The target was the tRNA-binding domain of methionine--tRNA ligase from Chlorobium limicola.

Target sequence: DFLKVDLRVATVLGAEKVKKAGKLLKLQLKVGTEARQVLAGIAQFYSPEEMVGKQVVLVANLAERTIRGEISQGMILAVEGADGRLCVVEPVGDEINGQQIQ

Starting nanobody, numbered sequentially along the chain: QVQLVETGGGLVQAGGSLRLSCAASGNIQKVLLMGWYRQAPGKQRELVAAISSGGAITYADSVQGRFTISRDNAKNAVYLQMNSLTPEDTAVYFCNAIGYEPDYPGVAVIYWGQGTQVTVSS

The predicted pose of the binder on its target:
Amino acid sequence: DFLKVDLRVATVLGAEKVKKAGKLLKLQLKVGTEARQVLAGIAQFYSPEEMVGKQVVLVANLAERTIRGEISQGMILAVEGADGRLCVVEPVGDEINGQQIQ
Amino acid sequence: QVQLVETGGGLVQAGGSLRLSCAASGNIQKVLLMGWYRQAPGKQRELVAAISSGGAITYADSVQGRFTISRDNAKNAVYLQMNSLTPEDTAVYFCNAIGYEPDYPGVAVIYWGQGTQVTVSS
């Protein structure tokens, strides 16, 4: 459990599919001056190429997890549409990387 | 698929009280944040109250002291006790949750309910 959800704007610096885990993308995120790696089960909806350069919302105050042998340092935020498709939340704006969402 | 179902809305006279309930159903593993938003005719949806899994609570200034949010983590349910209601509280109230499903690891998903009408008459 955590006391407060910490949502931060992050920029996707790199993305790749995870071998033998067809649903997962491995994302390299810039969050302010930090780098983070996040594994996200969005590969059926997004290609790595689509993700590079996007701004996303990171749930930043979660414990690290190991997923399929890889370290994951948070979660990214999405909305589920009526058809069950996930849509990653994309903040818009310049110079907002690392800012807290509230 | 995860669904949020709100209950407890209705018509009440000014000064009265209502209790809203919302439960998440479906394949949801962990709910990080639950809350209530409202939307009055002609206005944008606004936060009313939110509560994290660890019990941290936020209220909008306009409801502080009159509304109380609580949650039942075992049931993935959230409640809003609304006291001292005024016509300004008239709105559709939406349950909201942020959590994750086993099928989408590493993704925190935002869920919305269909809304329940609260009408406060003078």

All structures and effects on binding described here were predicted by computation, and none was measured.

## Round 1

Lys30His with Tyr104Trp was predicted to be neutral. In the binder's CDR1, Lys30 had only grazed target Asp1, and histidine made no lasting contact. In CDR3, Tyr104 had rested against target Phe45 and Leu86, whereas tryptophan retained only Leu86. Neither lost contact appeared essential, and the starting design remained the current lead.

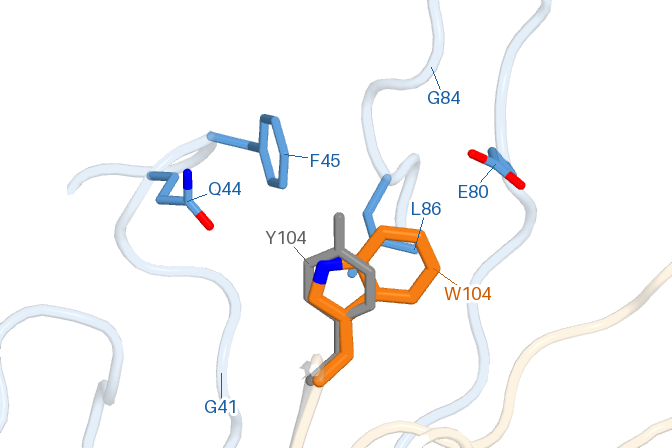
Tyr104Trp near target Phe45 and Leu86, with the old side chain in gray, the new one in orange and target residues in blue. These views use one predicted model apiece and draw its polar contacts as dashes; some don't hold up in repeat predictions, and the text doesn't count them.

## Round 2

Gly106Asp with Ile110Phe came out far behind in the prediction, and the variant could not be placed reliably on the target. In the current lead, these CDR3 residues formed backbone hydrogen bonds, Gly106 with target Ile76 and Ile110 with target Ala78. Ile110 also lay against target Leu77 and Val79. Added charge or bulk may have disrupted this close pairing with a target strand.

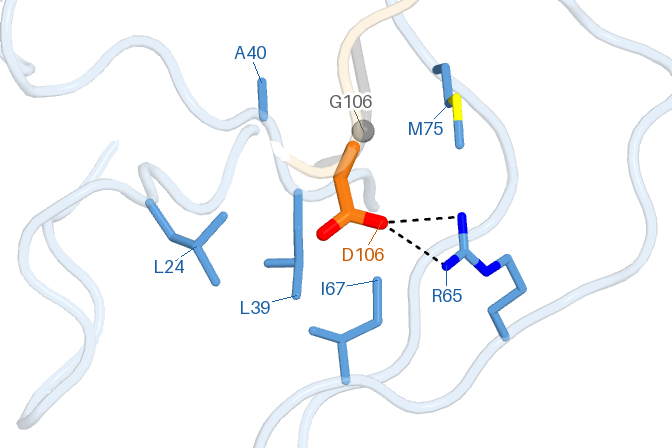
Gly106Asp among target Leu24, Leu39, Arg65, Ile67 and Met75.

## Round 3

Computed binding fell sharply with Ala108Ser and Ile110Phe, and again no dependable complex emerged. Binder Ala108 had touched target Met75 and hydrogen-bonded through its backbone to target Ile76 and Ala78. Serine brought a hydroxyl into this nonpolar setting. The recurrence of Phe110 suggested that a ring was too large at that position, although neither substitution was tested alone.

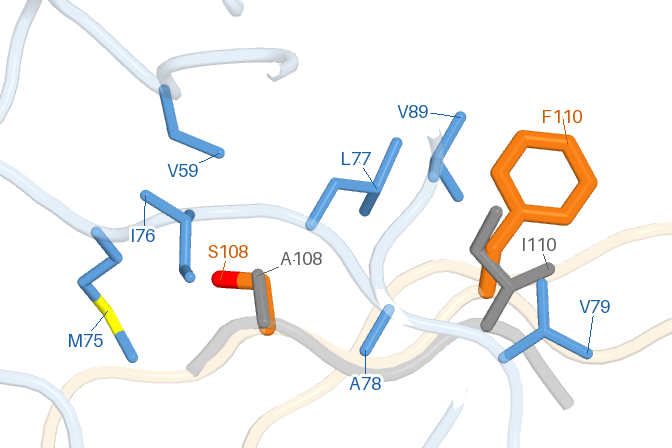
Ala108Ser and Ile110Phe along target residues Met75 to Val79.

## Round 4

Pro105Met with Ile110Asp was expected to give a weaker binder. In CDR3, Met105 kept the proline's backbone hydrogen bond to target Gly41 but exchanged contact with target Leu24 for Ile67. Asp110 preserved the backbone bond to target Ala78 while losing the packing against Leu77 and Val79. A carboxylate is poorly suited to such a hydrophobic surface, which may account for the decline.

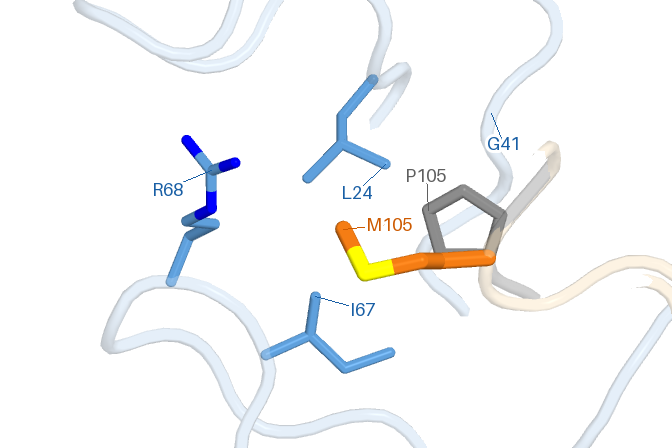
Pro105Met near target Leu24, Gly41 and Ile67.

## Round 5

Val109Phe with Ile110Val was predicted to be beneficial, and the pair was carried forward in the current lead. Binder Val109 had reached only target Leu86, whereas phenylalanine also covered Ala78 and Val79. The smaller Val110 gave up target Val79 but retained Leu77 and the backbone bond to Ala78.

Elsewhere, binder Glu101 was no longer close to the like-charged target Glu80, and binder Val107 lost contact with target Ala40. Broader hydrophobic coverage and reduced repulsion were both plausible sources of the gain.

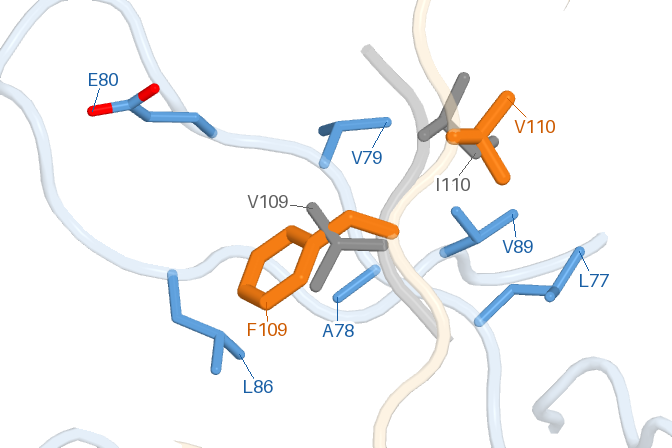
Val109Phe and Ile110Val beside target Leu77, Ala78, Val79 and Leu86.

## Round 6

With Leu32Phe and Gly106Asn, the design was less likely to bind, by the model. In CDR1, Phe32 kept the contact with target Phe2 and added Met75. Asn106 hydrogen-bonded to target Ser72 and the backbone of Leu39 and Gly74, and touched Ile67 and Met75, but the glycine's backbone bond to Ile76 disappeared.

Binder Tyr100, Pro105 and Val107 also lost their respective contacts with target Met75, Leu24 and Leu86. The new interactions apparently did not compensate for disturbing the fit of CDR3.

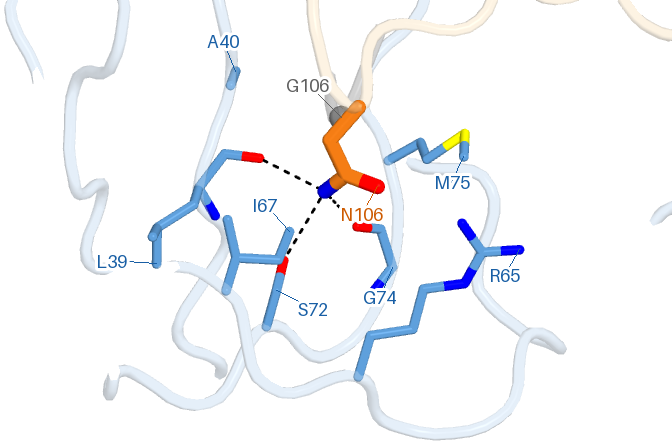
Gly106Asn among target Leu39, Ile67, Ser72, Gly74 and Met75.

## Round 7

Tyr100Asp with Val107Tyr was predicted to be strongly deleterious, leaving the binding geometry uncertain. In the current lead's CDR3, Tyr100 lay against target Met75 and Val107 against target Leu86. Aspartate replaced an aromatic surface with a charge, while tyrosine demanded much more room than valine. Either could have unsettled the loop.

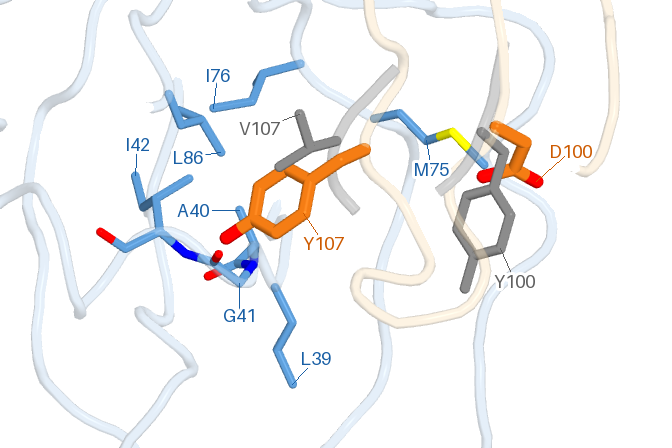
Val107Tyr and Tyr100Asp, laid onto the current lead's pose, near target Ala40, Ile42, Met75 and Leu86.

## Round 8

Tyr104Phe left computed binding essentially unchanged and was not adopted in this round. Phenylalanine contacted target Phe45 and Leu86 just as tyrosine had. Because this substitution was made alone, it indicated that the hydroxyl at binder position 104 contributed little.

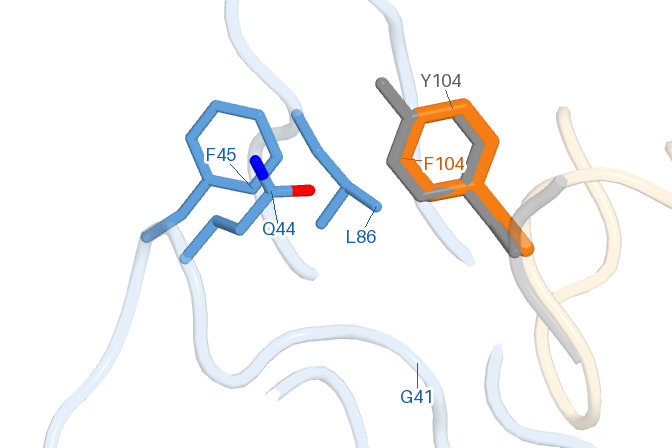
Tyr104Phe beside target Phe45 and Leu86.

## Round 9

Tyr100Trp with Gly106Asp was expected to be a much weaker binder, and no credible arrangement on the target was obtained. The affected contacts were binder Tyr100 against target Met75 and the backbone bond from binder Gly106 to target Ile76. Asp106 had now accompanied a large decline with different partners, which cast suspicion on it without clearing the bulkier Trp100.

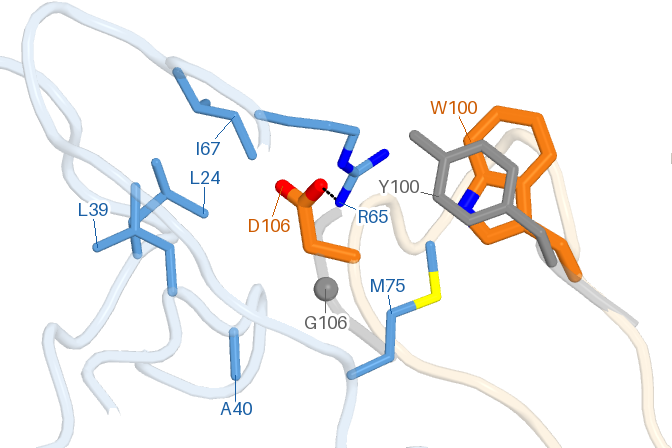
Gly106Asp and Tyr100Trp near target Leu24, Leu39, Ile67 and Met75.

## Round 10

Gly54Arg with Thr58Val lowered computed binding substantially. These CDR2 residues had only brushed target Phe2 and Lys4, respectively, and neither replacement held a persistent contact. Binder Leu32 also lost target Phe2, and binder Ser52 lost its hydrogen bond to the backbone of target Leu3. Replacing a flexible glycine may have reshaped CDR2 beside the target's N-terminus, but the contacts did not fully explain so large an effect.

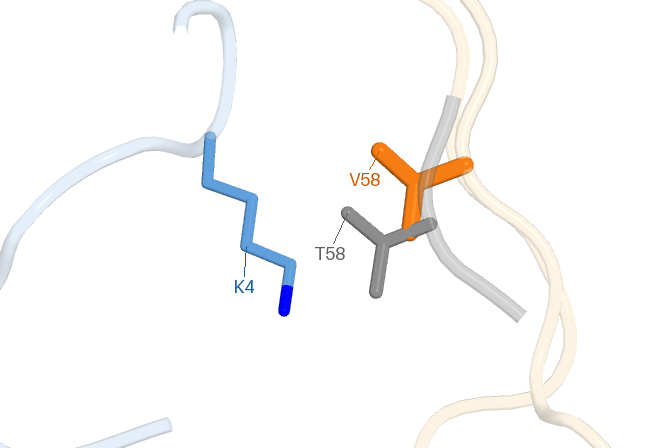
Thr58Val beside target Lys4.

## Round 11

Leu32Trp with Ile98Trp came out behind in the prediction. Trp32 contacted target Phe2, as leucine had. In CDR3, Ile98 had made only glancing contact with target Leu7 and Leu77, whereas tryptophan pressed against both and against Val5.

Nearby, binder Leu33 shifted from target Val5 to Leu3, and binder Gly54 gained a hydrogen bond to target Asp1. Binder Ser52 lost its bond to target Leu3, and binder Pro105 lost target Leu24. The large rings may have displaced their neighbors rather than filled empty space.

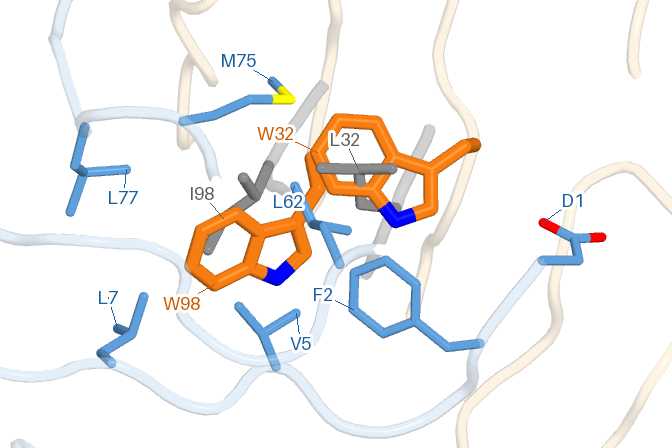
Leu32Trp and Ile98Trp near target Phe2, Val5, Leu7 and Leu77.

## Round 12

Leu32Arg with Gly106Pro made binding far less likely, by the model, and the complex could not be modelled with confidence. Arginine introduced a charge where binder Leu32 had met target Phe2. Proline restricts the backbone and lacks an amide hydrogen, so it may have been incompatible with the way binder Gly106 paired with target Ile76.

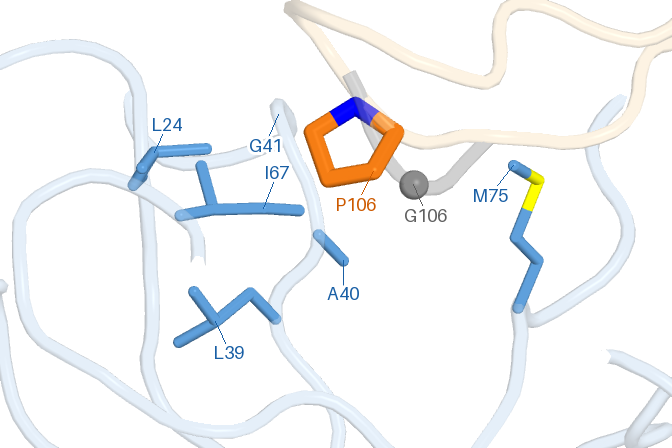
Gly106Pro among target Leu24, Leu39, Ala40, Ile67 and Met75.

## Round 13

A large drop in computed binding followed Ala56Ile with Gly106Lys, and the variant's position on the target was unresolved. Isoleucine enlarged CDR2 where Ala56 had touched target Leu3. Lysine added a long, charged side chain where the glycine backbone had bonded to target Ile76. With both charges now associated with declines at position 106, limited space or backbone strain seemed likelier than the sign of the charge.

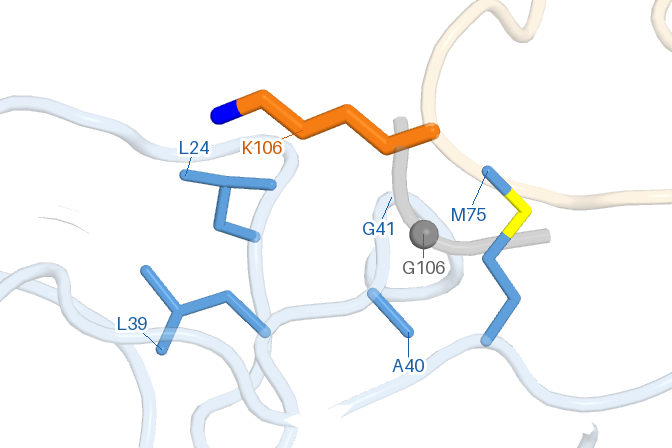
Gly106Lys, laid onto the current lead's pose, near target Leu24, Leu39, Ala40 and Met75.

## Round 14

Leu33Gln raised computed binding and was retained in the current lead. In CDR1, leucine had simply rested against target Val5. Glutamine preserved that contact and added a hydrogen bond to the Val5 backbone, probably because its amide could satisfy an available polar group. Binder Thr58 also settled against target Lys4. Binder Ser52 lost its bond to target Leu3, which therefore appeared dispensable.

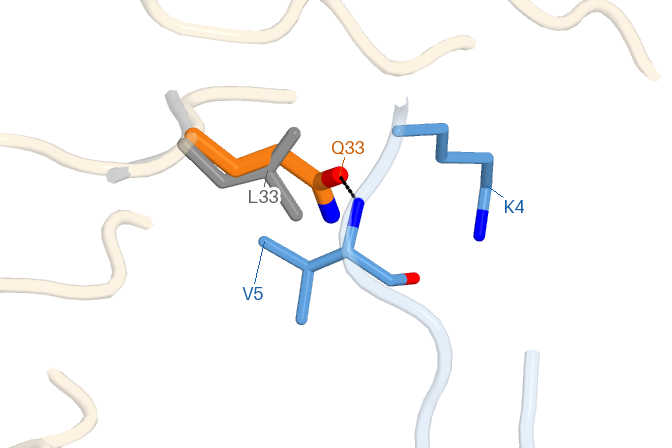
Leu33Gln beside target Lys4 and Val5.

## Round 15

Tyr104Phe with Pro105Ile was expected to be a stronger binder and became the current lead. Phe104 kept target Leu86 and exchanged Phe45 for Gly41. Ile105 maintained the backbone bond to target Gly41 and the contact with Leu24, and also reached Ile67.

Tyr104Phe alone had been predicted to be neutral in an earlier lead, so the isoleucine was the likelier contributor. Unlike the methionine of round 4, it bridged both hydrophobic target side chains.

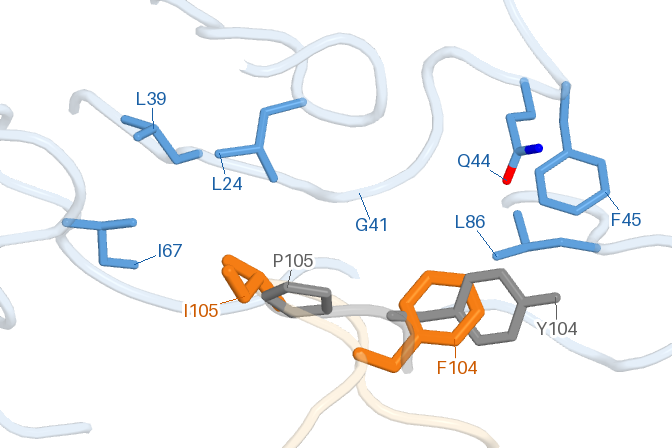
Pro105Ile and Tyr104Phe near target Leu24, Gly41, Phe45, Ile67 and Leu86.

## Round 16

Ser52Val with Gly106Phe was predicted to be deleterious. In CDR2, valine touched target Phe2 and Lys4 but could not reproduce the serine's hydrogen bond to the Phe2 backbone. Phe106 lay against target Leu24, Arg65 and Ile67, while the backbone bond to Ile76 was lost. Binder Phe104 lost its packing with target Gly41, and binder Ile105 lost target Ile67. The added nonpolar contacts seemed a poor exchange for these interactions.

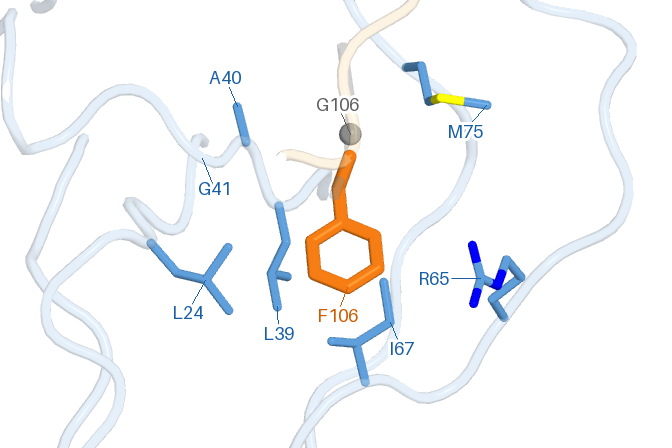
Gly106Phe among target Leu24, Arg65, Ile67 and Met75.

## Round 17

Computed binding went down with Gly106Leu and Phe109Leu. Leu106 contacted target Leu24 and Ile67, again without the backbone bond to Ile76. Leu109 retained target Ala78 but no longer reached Val79 or Leu86. Binder Phe104 lost its packing with target Gly41 and Leu86, and binder Ile105 lost target Leu24. Both a displaced loop and reduced hydrophobic coverage may have contributed.

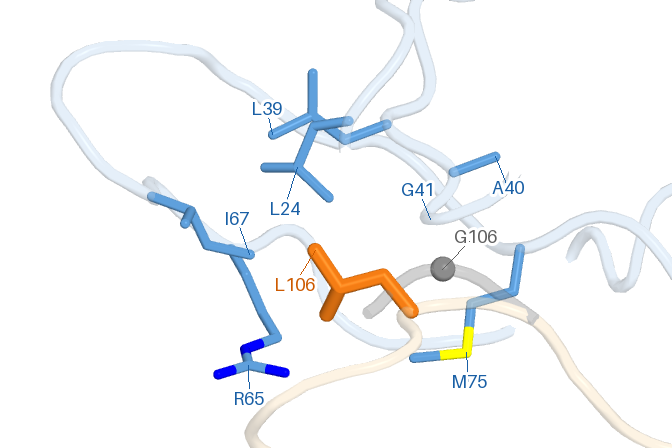
Gly106Leu among target Leu24, Arg65, Ile67 and Met75.

## Final design and target preferences

The best design was the lead from round 15, carrying Leu33Gln, Tyr104Phe, Pro105Ile, Val109Phe and Ile110Val. It came out far ahead of the starting nanobody in the prediction, with a confidently modelled interface.

Final sequence: QVQLVETGGGLVQAGGSLRLSCAASGNIQKVLQMGWYRQAPGKQRELVAAISSGGAITYADSVQGRFTISRDNAKNAVYLQMNSLTPEDTAVYFCNAIGYEPDFIGVAFVYWGQGTQVTVSS

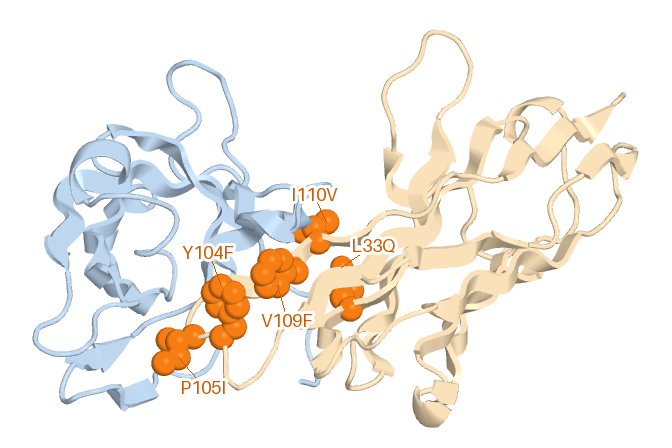
The final complex, with the target in pale blue, the binder in pale orange and side chains that differ from the start as orange spheres.

The predictions favored a CDR3 that paired closely with the target backbone: binder Ile105 with target Gly41, Gly106 with Ile76, Ala108 with Ile76 and Ala78, and Val110 with Ala78. Around this pairing, they favored hydrophobic side chains of matching size. These were an aromatic ring at binder position 109 over target Ala78, Val79 and Leu86, isoleucine at 105 spanning target Leu24 and Ile67, and a compact valine at 110 against target Leu77. Binder position 104 tolerated different aromatic rings beside target Leu86. Binder Tyr100 and Ala108 remained against target Met75, and binder Val107 against target Leu86.

Outside CDR3, the predictions favored polar side chains able to reach the target backbone, most clearly binder Gln33 at target Val5. The final model also showed such bonds from binder Ser52 to target Phe2 and from framework Tyr37 to target Gln102, although the latter was never tested.

The predictions argued most consistently against replacing binder Gly106. Every variant that did so fell behind, though each carried a second substitution. With the same caveat, they disfavored charge at binder positions 32, 54, 100 and 110, large rings at 32, 98, 107 and 110, and serine at 108. Additional contacts were generally not favored when they came at the expense of the CDR3 backbone pairing or its existing hydrophobic fit.